Designing a small binder for a YhcH/YjgK/YiaL family protein

How does a small protein grip a surface made largely of exposed strands and charged loops? Backbone groups there need precisely placed partners, while lysines and carboxylates are already well served by water. That is the problem posed by our target, a YhcH/YjgK/YiaL family protein from Lentisphaerota. Every structure here is predicted, and every verdict on binding is computed from those models, not measured.

The target: MIFDTLKNGSIYLPVHPEFKHVFRFLSRKDLSKLALGRHEIGRNGTFAIVQEYLTKDESEGFIECHRKYIDVQYVSSGIEKSGITAKSACTEATKYDKEKDFQKLKGRTDFITLNPSVFAIFFPDDGHMPCITAGKRKSKVRKIVFKIPC

The starting binder, 74 residues long: MSLDEKVKRVSIEPKSESLKSIKAELKKKIPDVDSLDFEPSVAAILAKGAPSGSYSQLYESKKSGQWYNVDFIF

In silico complex, binder last:
């Protein structure tokens, strides 16, 4: 997995051909005004999902992983923490759902804090627990999740 | 800021991408579902087929002012 400041995004352009489209999208001046829901980016099936939600307690969270897509997660407003772990360090909590590209994992995580200055990239071998309250109070979060076919 | 004490959390794994079906499933957990304006945001997510993974969205009931945070696994 990758966790870095948005200013360093260009370092990661060689990692995947679609990453140029992700970081170009994140440089848009209208980013805060984008409609909720799905936005197509690039020409190879990469898309973004714009969401707004309230963060939750860790006890309400679960570790998830994906096989068909790489996730790039960017919090454009608010603050959350995301649990991070290697998939190989977890046991399966559910079977992989091919249609939803979704599996729950069971294990321990460390945490990273997501705010407008940073981004995270989760590959298929990464487990993550998103949307967790980072401080003493729940935060309203606007998040953009990029899904990159892999 | 967060309105933790006033927000109800609901999780759903829809069996169908149909808005009618999703609404029927939500009504089992949110009797006041007709007062949520959830269809535009869900329609936007599903416009090109079900997205990968989970999606979370905050809604306010127009009738009661009650806030709901709905977690979808499509």
């Amino acid at each position: 997995m990758i966790f870095d400041t948005l200013k360093n995004g260009s370092i990661y352009l060689p990692v995947h051909p679609e990453f140029k489209h992700v970081f170009r999208f994140l440089s848009r001046k209208d980013l805060s005004k984008l409609a909720l829901g799905r936005h197509e980016i690039g020409r190879n099936g990469t898309f973004a999902i714009v969401q707004e939600y309230l963060t939750k307690d860790e006890s309400e969270g679960f570790i998830e992983c994906h096989r068909k897509y790489i996730d790039v997660q960017y919090v454009s407003s608010g603050i959350e923490k995301s649990g991070i772990t290697a998939k190989s360090a977890c046991t399966e909590a559910t079977k992989y759902d091919k249609e939803k590209d979704f599996q729950k994992l069971k294990g321990r995580t460390d945490f990273i804090t997501l705010n407008p200055s940073v981004f995270a990239i989760f590959f298929p071998d990464d487990g993550h627990m998103p949307c967790i309250t980072a401080g003493k109070r729940k935060s309203k979060v606007r998040k953009i999740v990029f899904k990159i076919p892999c | 800021m967060s309105l933790d004490e006033k927000v109800k959390r609901v999780s759903i794994e829809p069996k169908s991408e149909s808005l009618k079906s999703i609404k029927a499933e939500l009504k089992k957990k949110i009797p006041d579902v007709d007062s949520l304006d959830f269809e535009p945001s869900v329609a936007a997510i599903l416009a090109k087929g079900a997205p990968s993974g989970s999606y979370s969205q905050l809604y306010e009931s127009k009738k009661s002012g009650q806030w709901y945070n709905v977690d979808f696994i499509f």

1. We begin with D4E+V7W+G53K+L58Y, and predicted affinity falls sharply. In the starting design, binder Gly53 and Leu58 make backbone hydrogen bonds with target Lys100 and Glu52, while binder Asp4 and Val7 rest against target Lys138 and Leu54. The variant cannot be placed reliably. All four side chains grow, so crowding is plausible.

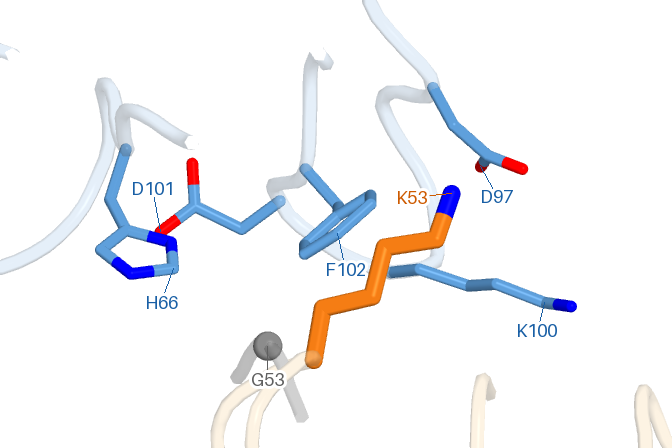
G53K overlaid on the earlier pose near target His66, Lys100 and Phe102, with the old side chain gray, the new one orange and target residues blue. The close-ups each come from a single predicted structure, whose polar contacts are dashed; some don't hold up in repeat predictions, and the text doesn't count them.

2. I22A+A50P comes out ahead in the prediction. Binder position 22, in the first helix, stays clear of the target, while the new loop proline brushes target Arg38 and Glu99. Binder Pro14 gains a backbone hydrogen bond to target Lys100, and binder Asp71 a salt bridge to target Lys56. Proline may stiffen the loop usefully, though neither substitution is tested alone. Both are carried forward.

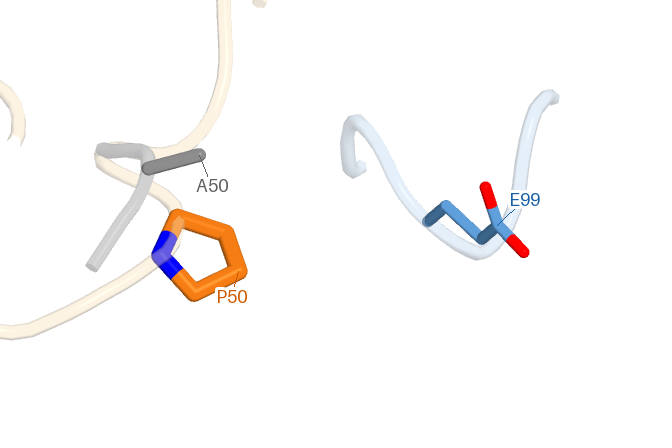
A50P beside target Glu99.

3. With L3S+Y55N, predicted affinity is much lower. Binder Leu3 loses its contact with target Leu54. On the binder's second strand, Tyr55 lies against target Ile49 and Gln51, which asparagine only grazes. Both substitutions remove nonpolar surface, a likely cost.

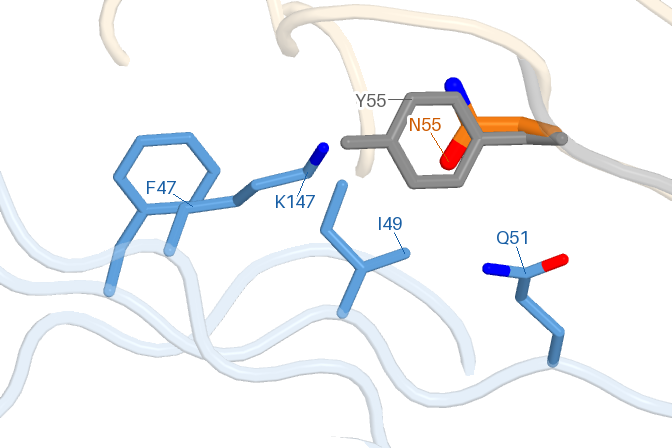
Y55N with target Phe47, Ile49, Gln51 and Lys147.

4. For R9N+S52E, predicted affinity decreases. Binder Arg9 hydrogen-bonds to the backbone of target Leu54 and Thr55; the shorter asparagine touches target Glu60 instead. Binder Ser52 hydrogen-bonds to target Asp101 and Lys147, and glutamate trades those bonds for a salt bridge with target Lys68. One new ion pair apparently cannot replace these polar networks.

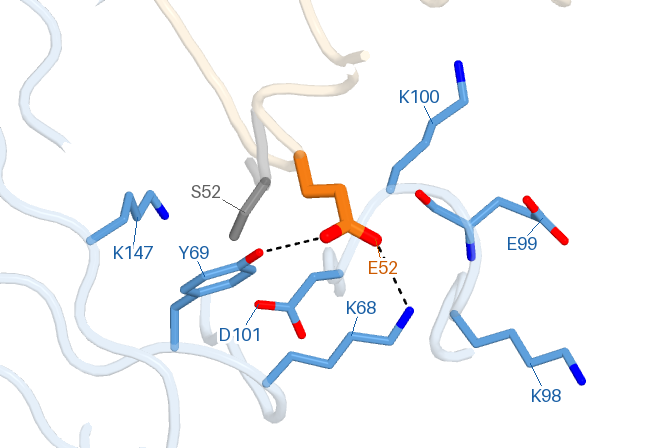
S52E among target Lys68, Tyr69, Asp101 and Lys147.

5. S52W+Y55L+Q57W+N69M comes out far behind in the prediction, with no dependable pose. The substitutions remove the binder's Ser52 hydroxyl and Tyr55 ring, along with Gln57 and Asn69, which bond to the target backbone at Glu52 and Leu54. Hydrophobic bulk probably makes a poor replacement for directed hydrogen bonds.

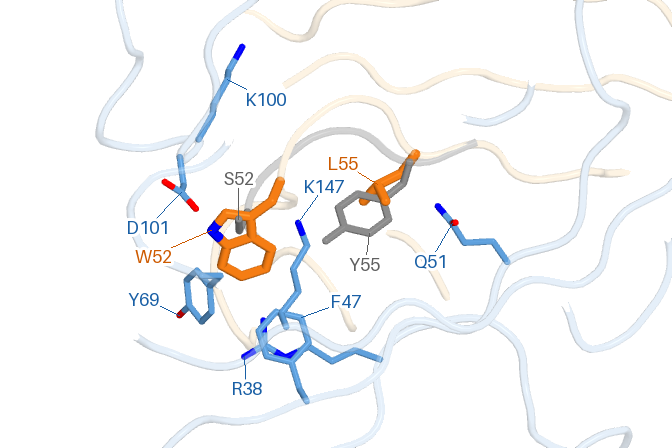
S52W and Y55L near target Gln51, Tyr69, Asp101 and Lys147.

6. Next is E13R+G49N+G53N+L58I, and predicted affinity drops steeply. Binder Ile58 keeps the backbone bond to target Glu52, and Arg13 makes no lasting contact. The binder's two loop glycines, however, lose their backbone bonds to target Arg38 and Lys100 on becoming asparagines. This loop may need backbone angles that glycine adopts most easily.

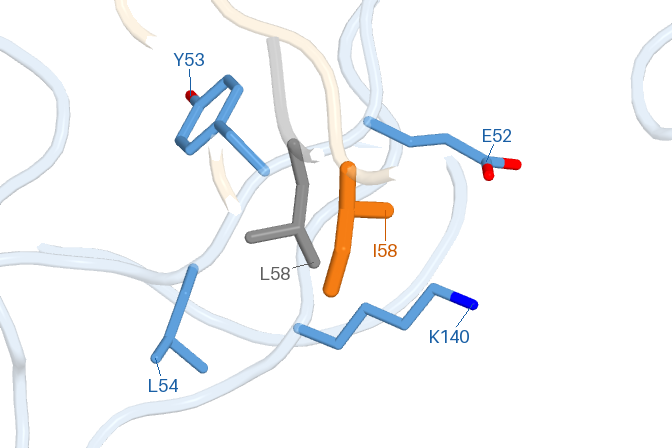
L58I with target Glu52, Tyr53, Leu54 and Lys140.

7. P51L+Y55D brings a large fall in predicted affinity, and the model finds no trustworthy arrangement. Binder Pro51 only skims target Phe47 and its neighbors, so its role may be to shape the loop. Aspartate replaces the binder's ring beside target Ile49, where a charge would probably be costly to bury.

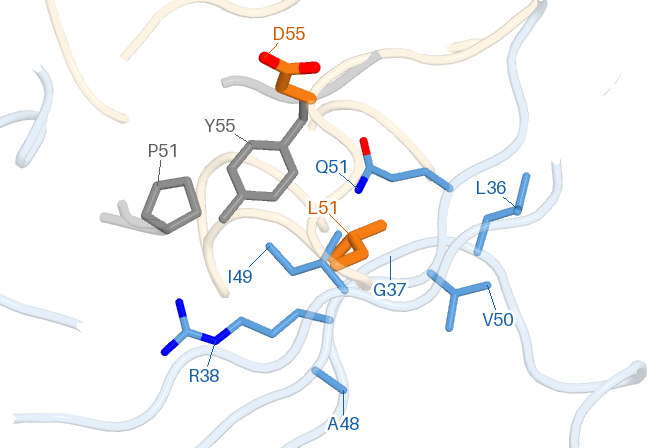
P51L and Y55D overlaid on the earlier pose near target Arg38, Ile49 and Gln51.

8. With V7T+I12V, both in the binder's first strand, predicted affinity rises. Threonine, shaped much like valine, stays against target Leu54, and binder position 12 remains out of contact. Binder Ile45 regains target Gly37, but other contacts lapse, including the salt bridge to target Lys56. The contacts do not explain the gain. This becomes the best design so far.

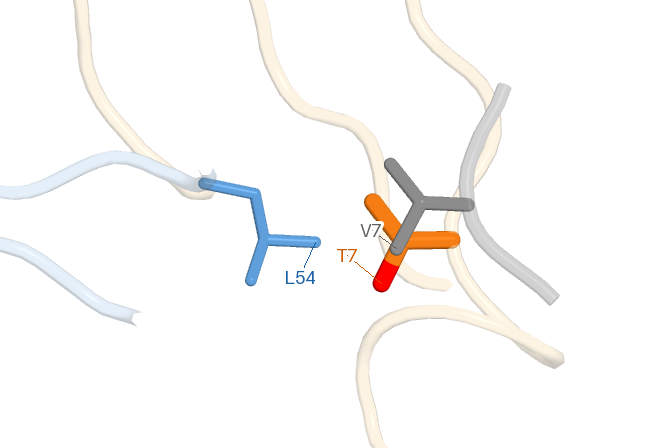
V7T against target Leu54.

9. S2Q+D4H+P14D+E17K comes out behind in the prediction. Binder His4 touches target Leu54 and Lys138, and Lys17 removes a like-charge clash with target Glu99. Yet binder positions 14 and 73 both lose backbone bonds to target Lys100, which may outweigh those benefits.

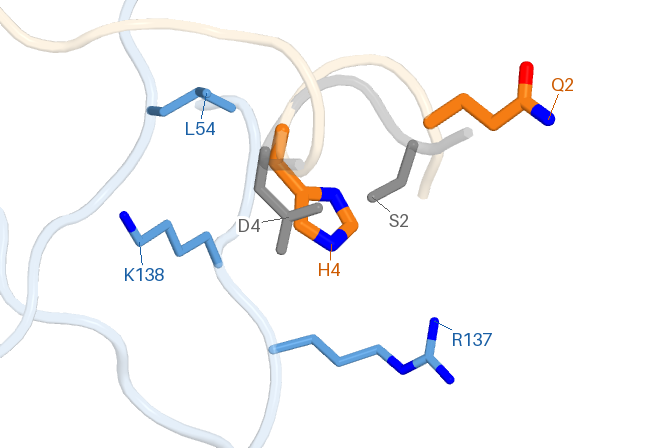
D4H and S2Q near target Leu54, Arg137 and Lys138.

10. For A44W+I45M, in the binder's second helix, predicted affinity is lower. Tryptophan settles against target Arg38, but methionine gives up isoleucine's contacts with target Gly37, Arg38 and Ile49. Binder Glu13 also loses its salt bridge to target Lys100, suggesting that the effects spread beyond the helix.

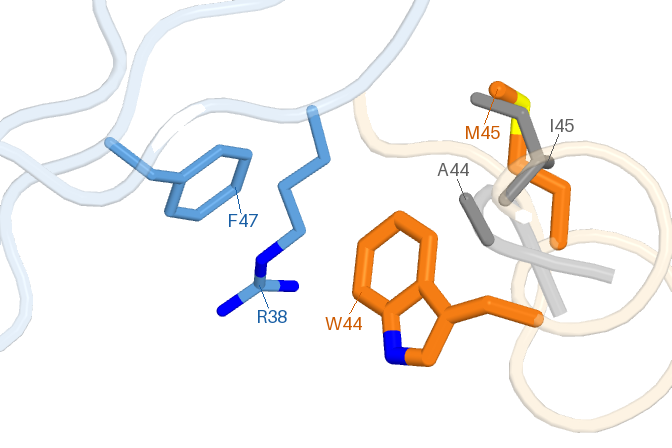
I45M and A44W near target Arg38 and Phe47, with the old binder overlaid on the new pose.

11. R9A+Y55F makes predicted affinity decrease greatly. Alanine loses all of binder Arg9's contacts with target Leu54, Thr55 and Lys56. Phenylalanine keeps target Gln51 but loses Ile49. It is tempting to blame the missing tyrosine hydroxyl, but the missing arginine could matter as much.

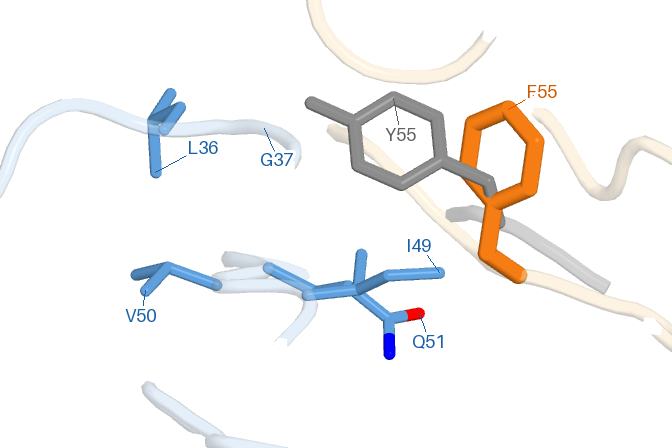
Y55F with target Gly37, Ile49 and Gln51.

12. With P14T+L58I, predicted affinity is far lower. Binder Thr14 loses proline's backbone bond to target Lys100. Binder Ile58 still pairs with target Glu52 but no longer reaches Lys140. Backbone bonds from binder Gly49 and Ile73 also disappear, so these modest changes may shift the whole fit.

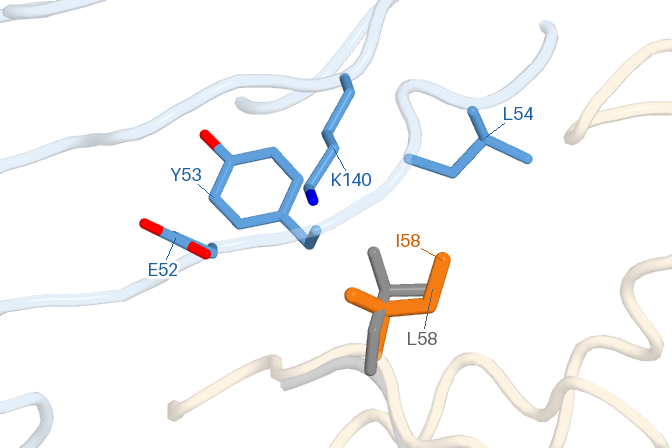
L58I beside target Glu52, Tyr53 and Lys140.

13. Now take E13K+P51E: predicted affinity falls. Reversing the charge at binder position 13 removes the salt bridge to target Lys100. Binder Glu51 gains contact with target Phe47 and Tyr69 and a backbone bond to Lys147, but sits close to target Asp101. Both new charges seem poorly matched to their surroundings.

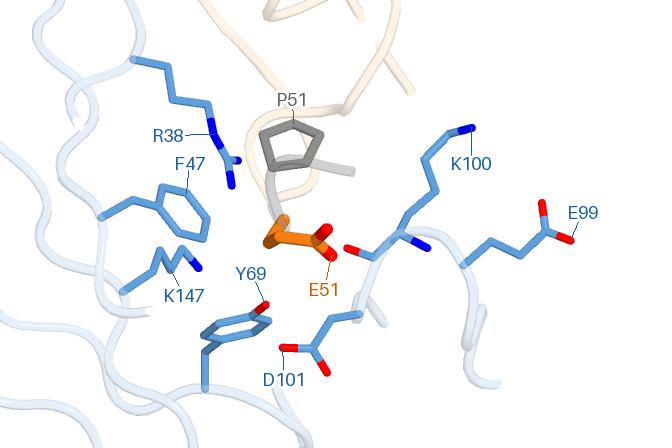
P51E among target Phe47, Tyr69, Asp101 and Lys147.

14. N69K+F74L finishes well behind in the prediction and yields no credible pose. Binder Phe74 has only a glancing contact with target Lys100, whereas Asn69, on the binder's third strand, hydrogen-bonds to the backbone of target Leu54. Losing that short amide is the likelier cause.

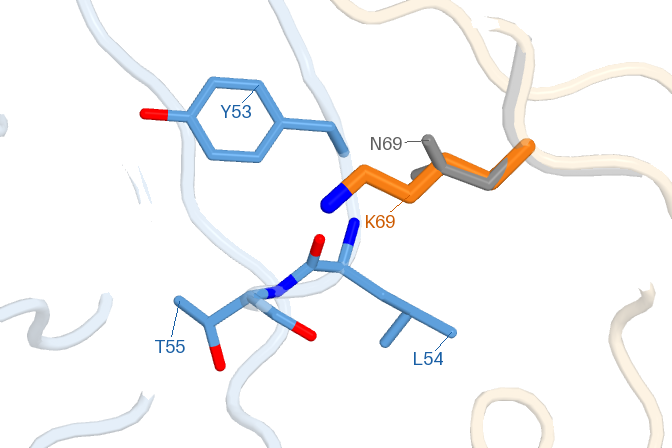
N69K overlaid on the earlier pose near target Tyr53, Leu54 and Thr55.

15. For E13Y+Y55R, predicted affinity decreases sharply, and the binder's placement becomes uncertain. Tyrosine cannot reproduce the salt bridge from binder Glu13 to target Lys100. Arginine puts a flexible, charged chain where the binder's ring covers target Ile49, probably another mismatch.

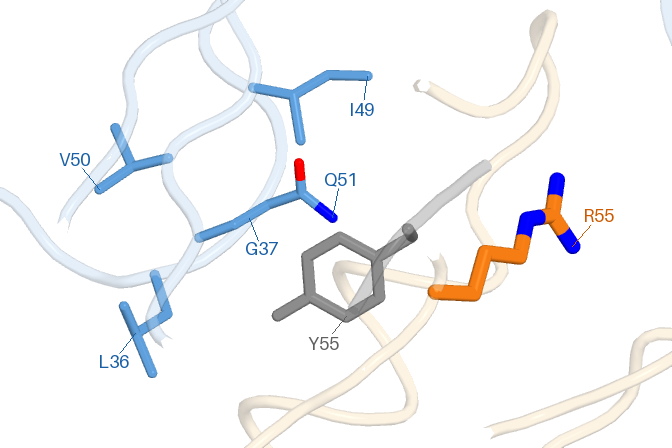
Y55R near target Gly37, Ile49 and Gln51.

16. P51A+G53M comes out behind in the prediction. Binder Ala51, like proline, touches the target only lightly. Binder Met53 reaches target Ile49 but forfeits glycine's backbone bond to Lys100, and binder Glu13 switches from target Lys100 to Lys104. Again, loop geometry seems worth more than an added side chain.

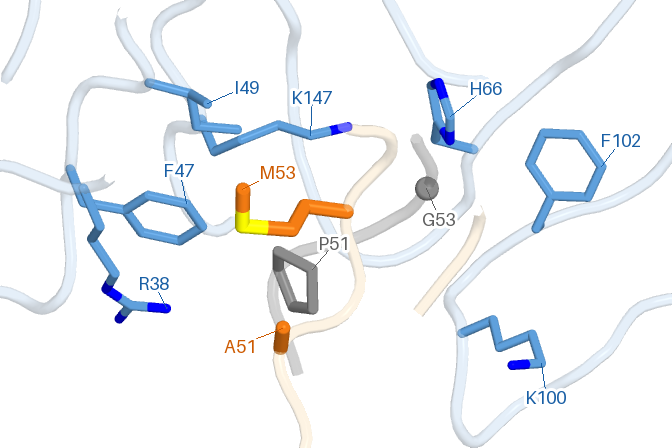
G53M and P51A near target Phe47, Ile49, Lys100 and Phe102.

17. With E17P+P40S+I45L+S56N, predicted affinity increases. Binder Pro17 removes the negative charge near target Glu99, and Ser40 makes no lasting contact. Binder Leu45 keeps target Ile49, while Asn56 preserves serine's backbone bond to target Gln51 and its contact with Tyr53. Relieving repulsion without disturbing the strand may explain the gain, though no substitution is isolated. All four are carried forward.

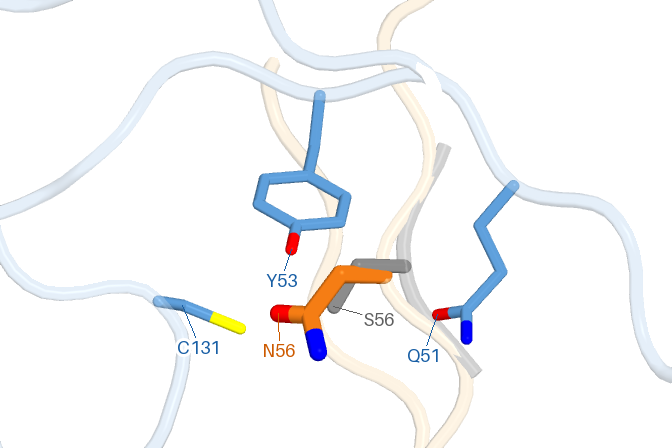
S56N with target Gln51, Tyr53 and Cys131.

18. L3Y+P51Q leaves predicted affinity much lower. Binder Tyr3 keeps target Leu54 and adds Lys140, but neighboring Asp4 loses its salt bridge to target Lys138. Binder Gln51 makes only faint contacts, and Ser52 loses its backbone bond to target Lys147. Each substitution may be displacing a useful neighbor.

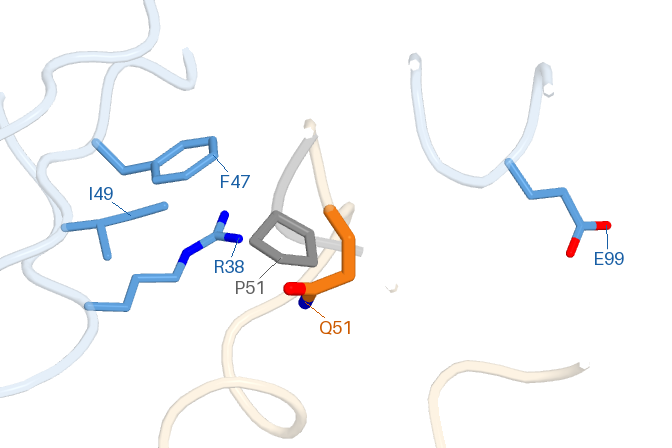
P51Q near target Arg38, Phe47, Ile49 and Glu99.

The best design overall is variant 17, which carries V7T+I12V+E17P+I22A+P40S+I45L+A50P+S56N. Its predicted affinity is far higher than that of the starting design, and its interface is modelled with confidence.

Its sequence: MSLDEKTKRVSVEPKSPSLKSAKAELKKKIPDVDSLDFESSVAALLAKGPPSGSYNQLYESKKSGQWYNVDFIF

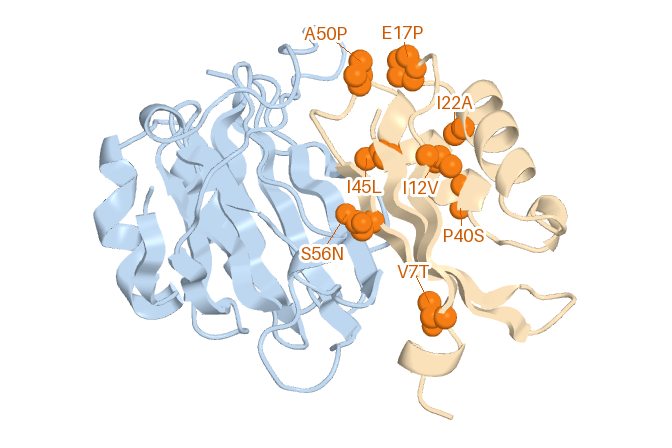
The final complex, with the target pale blue, the binder pale orange and side chains that differ from the start as orange spheres.

So what does this target want? Since substitutions always come in groups, the lessons for single positions are inferences. The predictions favor a binder strand whose backbone, at positions 56 and 58, bonds to target Gln51 and Glu52, with Tyr55 covering target Ile49. They favor binder Arg9, Gln57 and Asn69 as hydrogen-bond partners for the target backbone, and compact side chains at binder positions 3, 7 and 45 against target Leu54 and Ile49. In the binder's loop, they favor Gly49, Pro51 and Gly53 for shape, and the small Ser52 hydroxyl for target Asp101 and Lys147. Acidic binder residues at 4, 13 and 71 meet target Lys138, Lys100 and Lys56, while binder Pro14 appears to help at target Lys100. The predictions disfavor adding bulk at binder positions 51 to 53, replacing Tyr55 or Leu58, and trading polar anchors for hydrophobic mass, and they may also disfavor an acid beside target Glu99.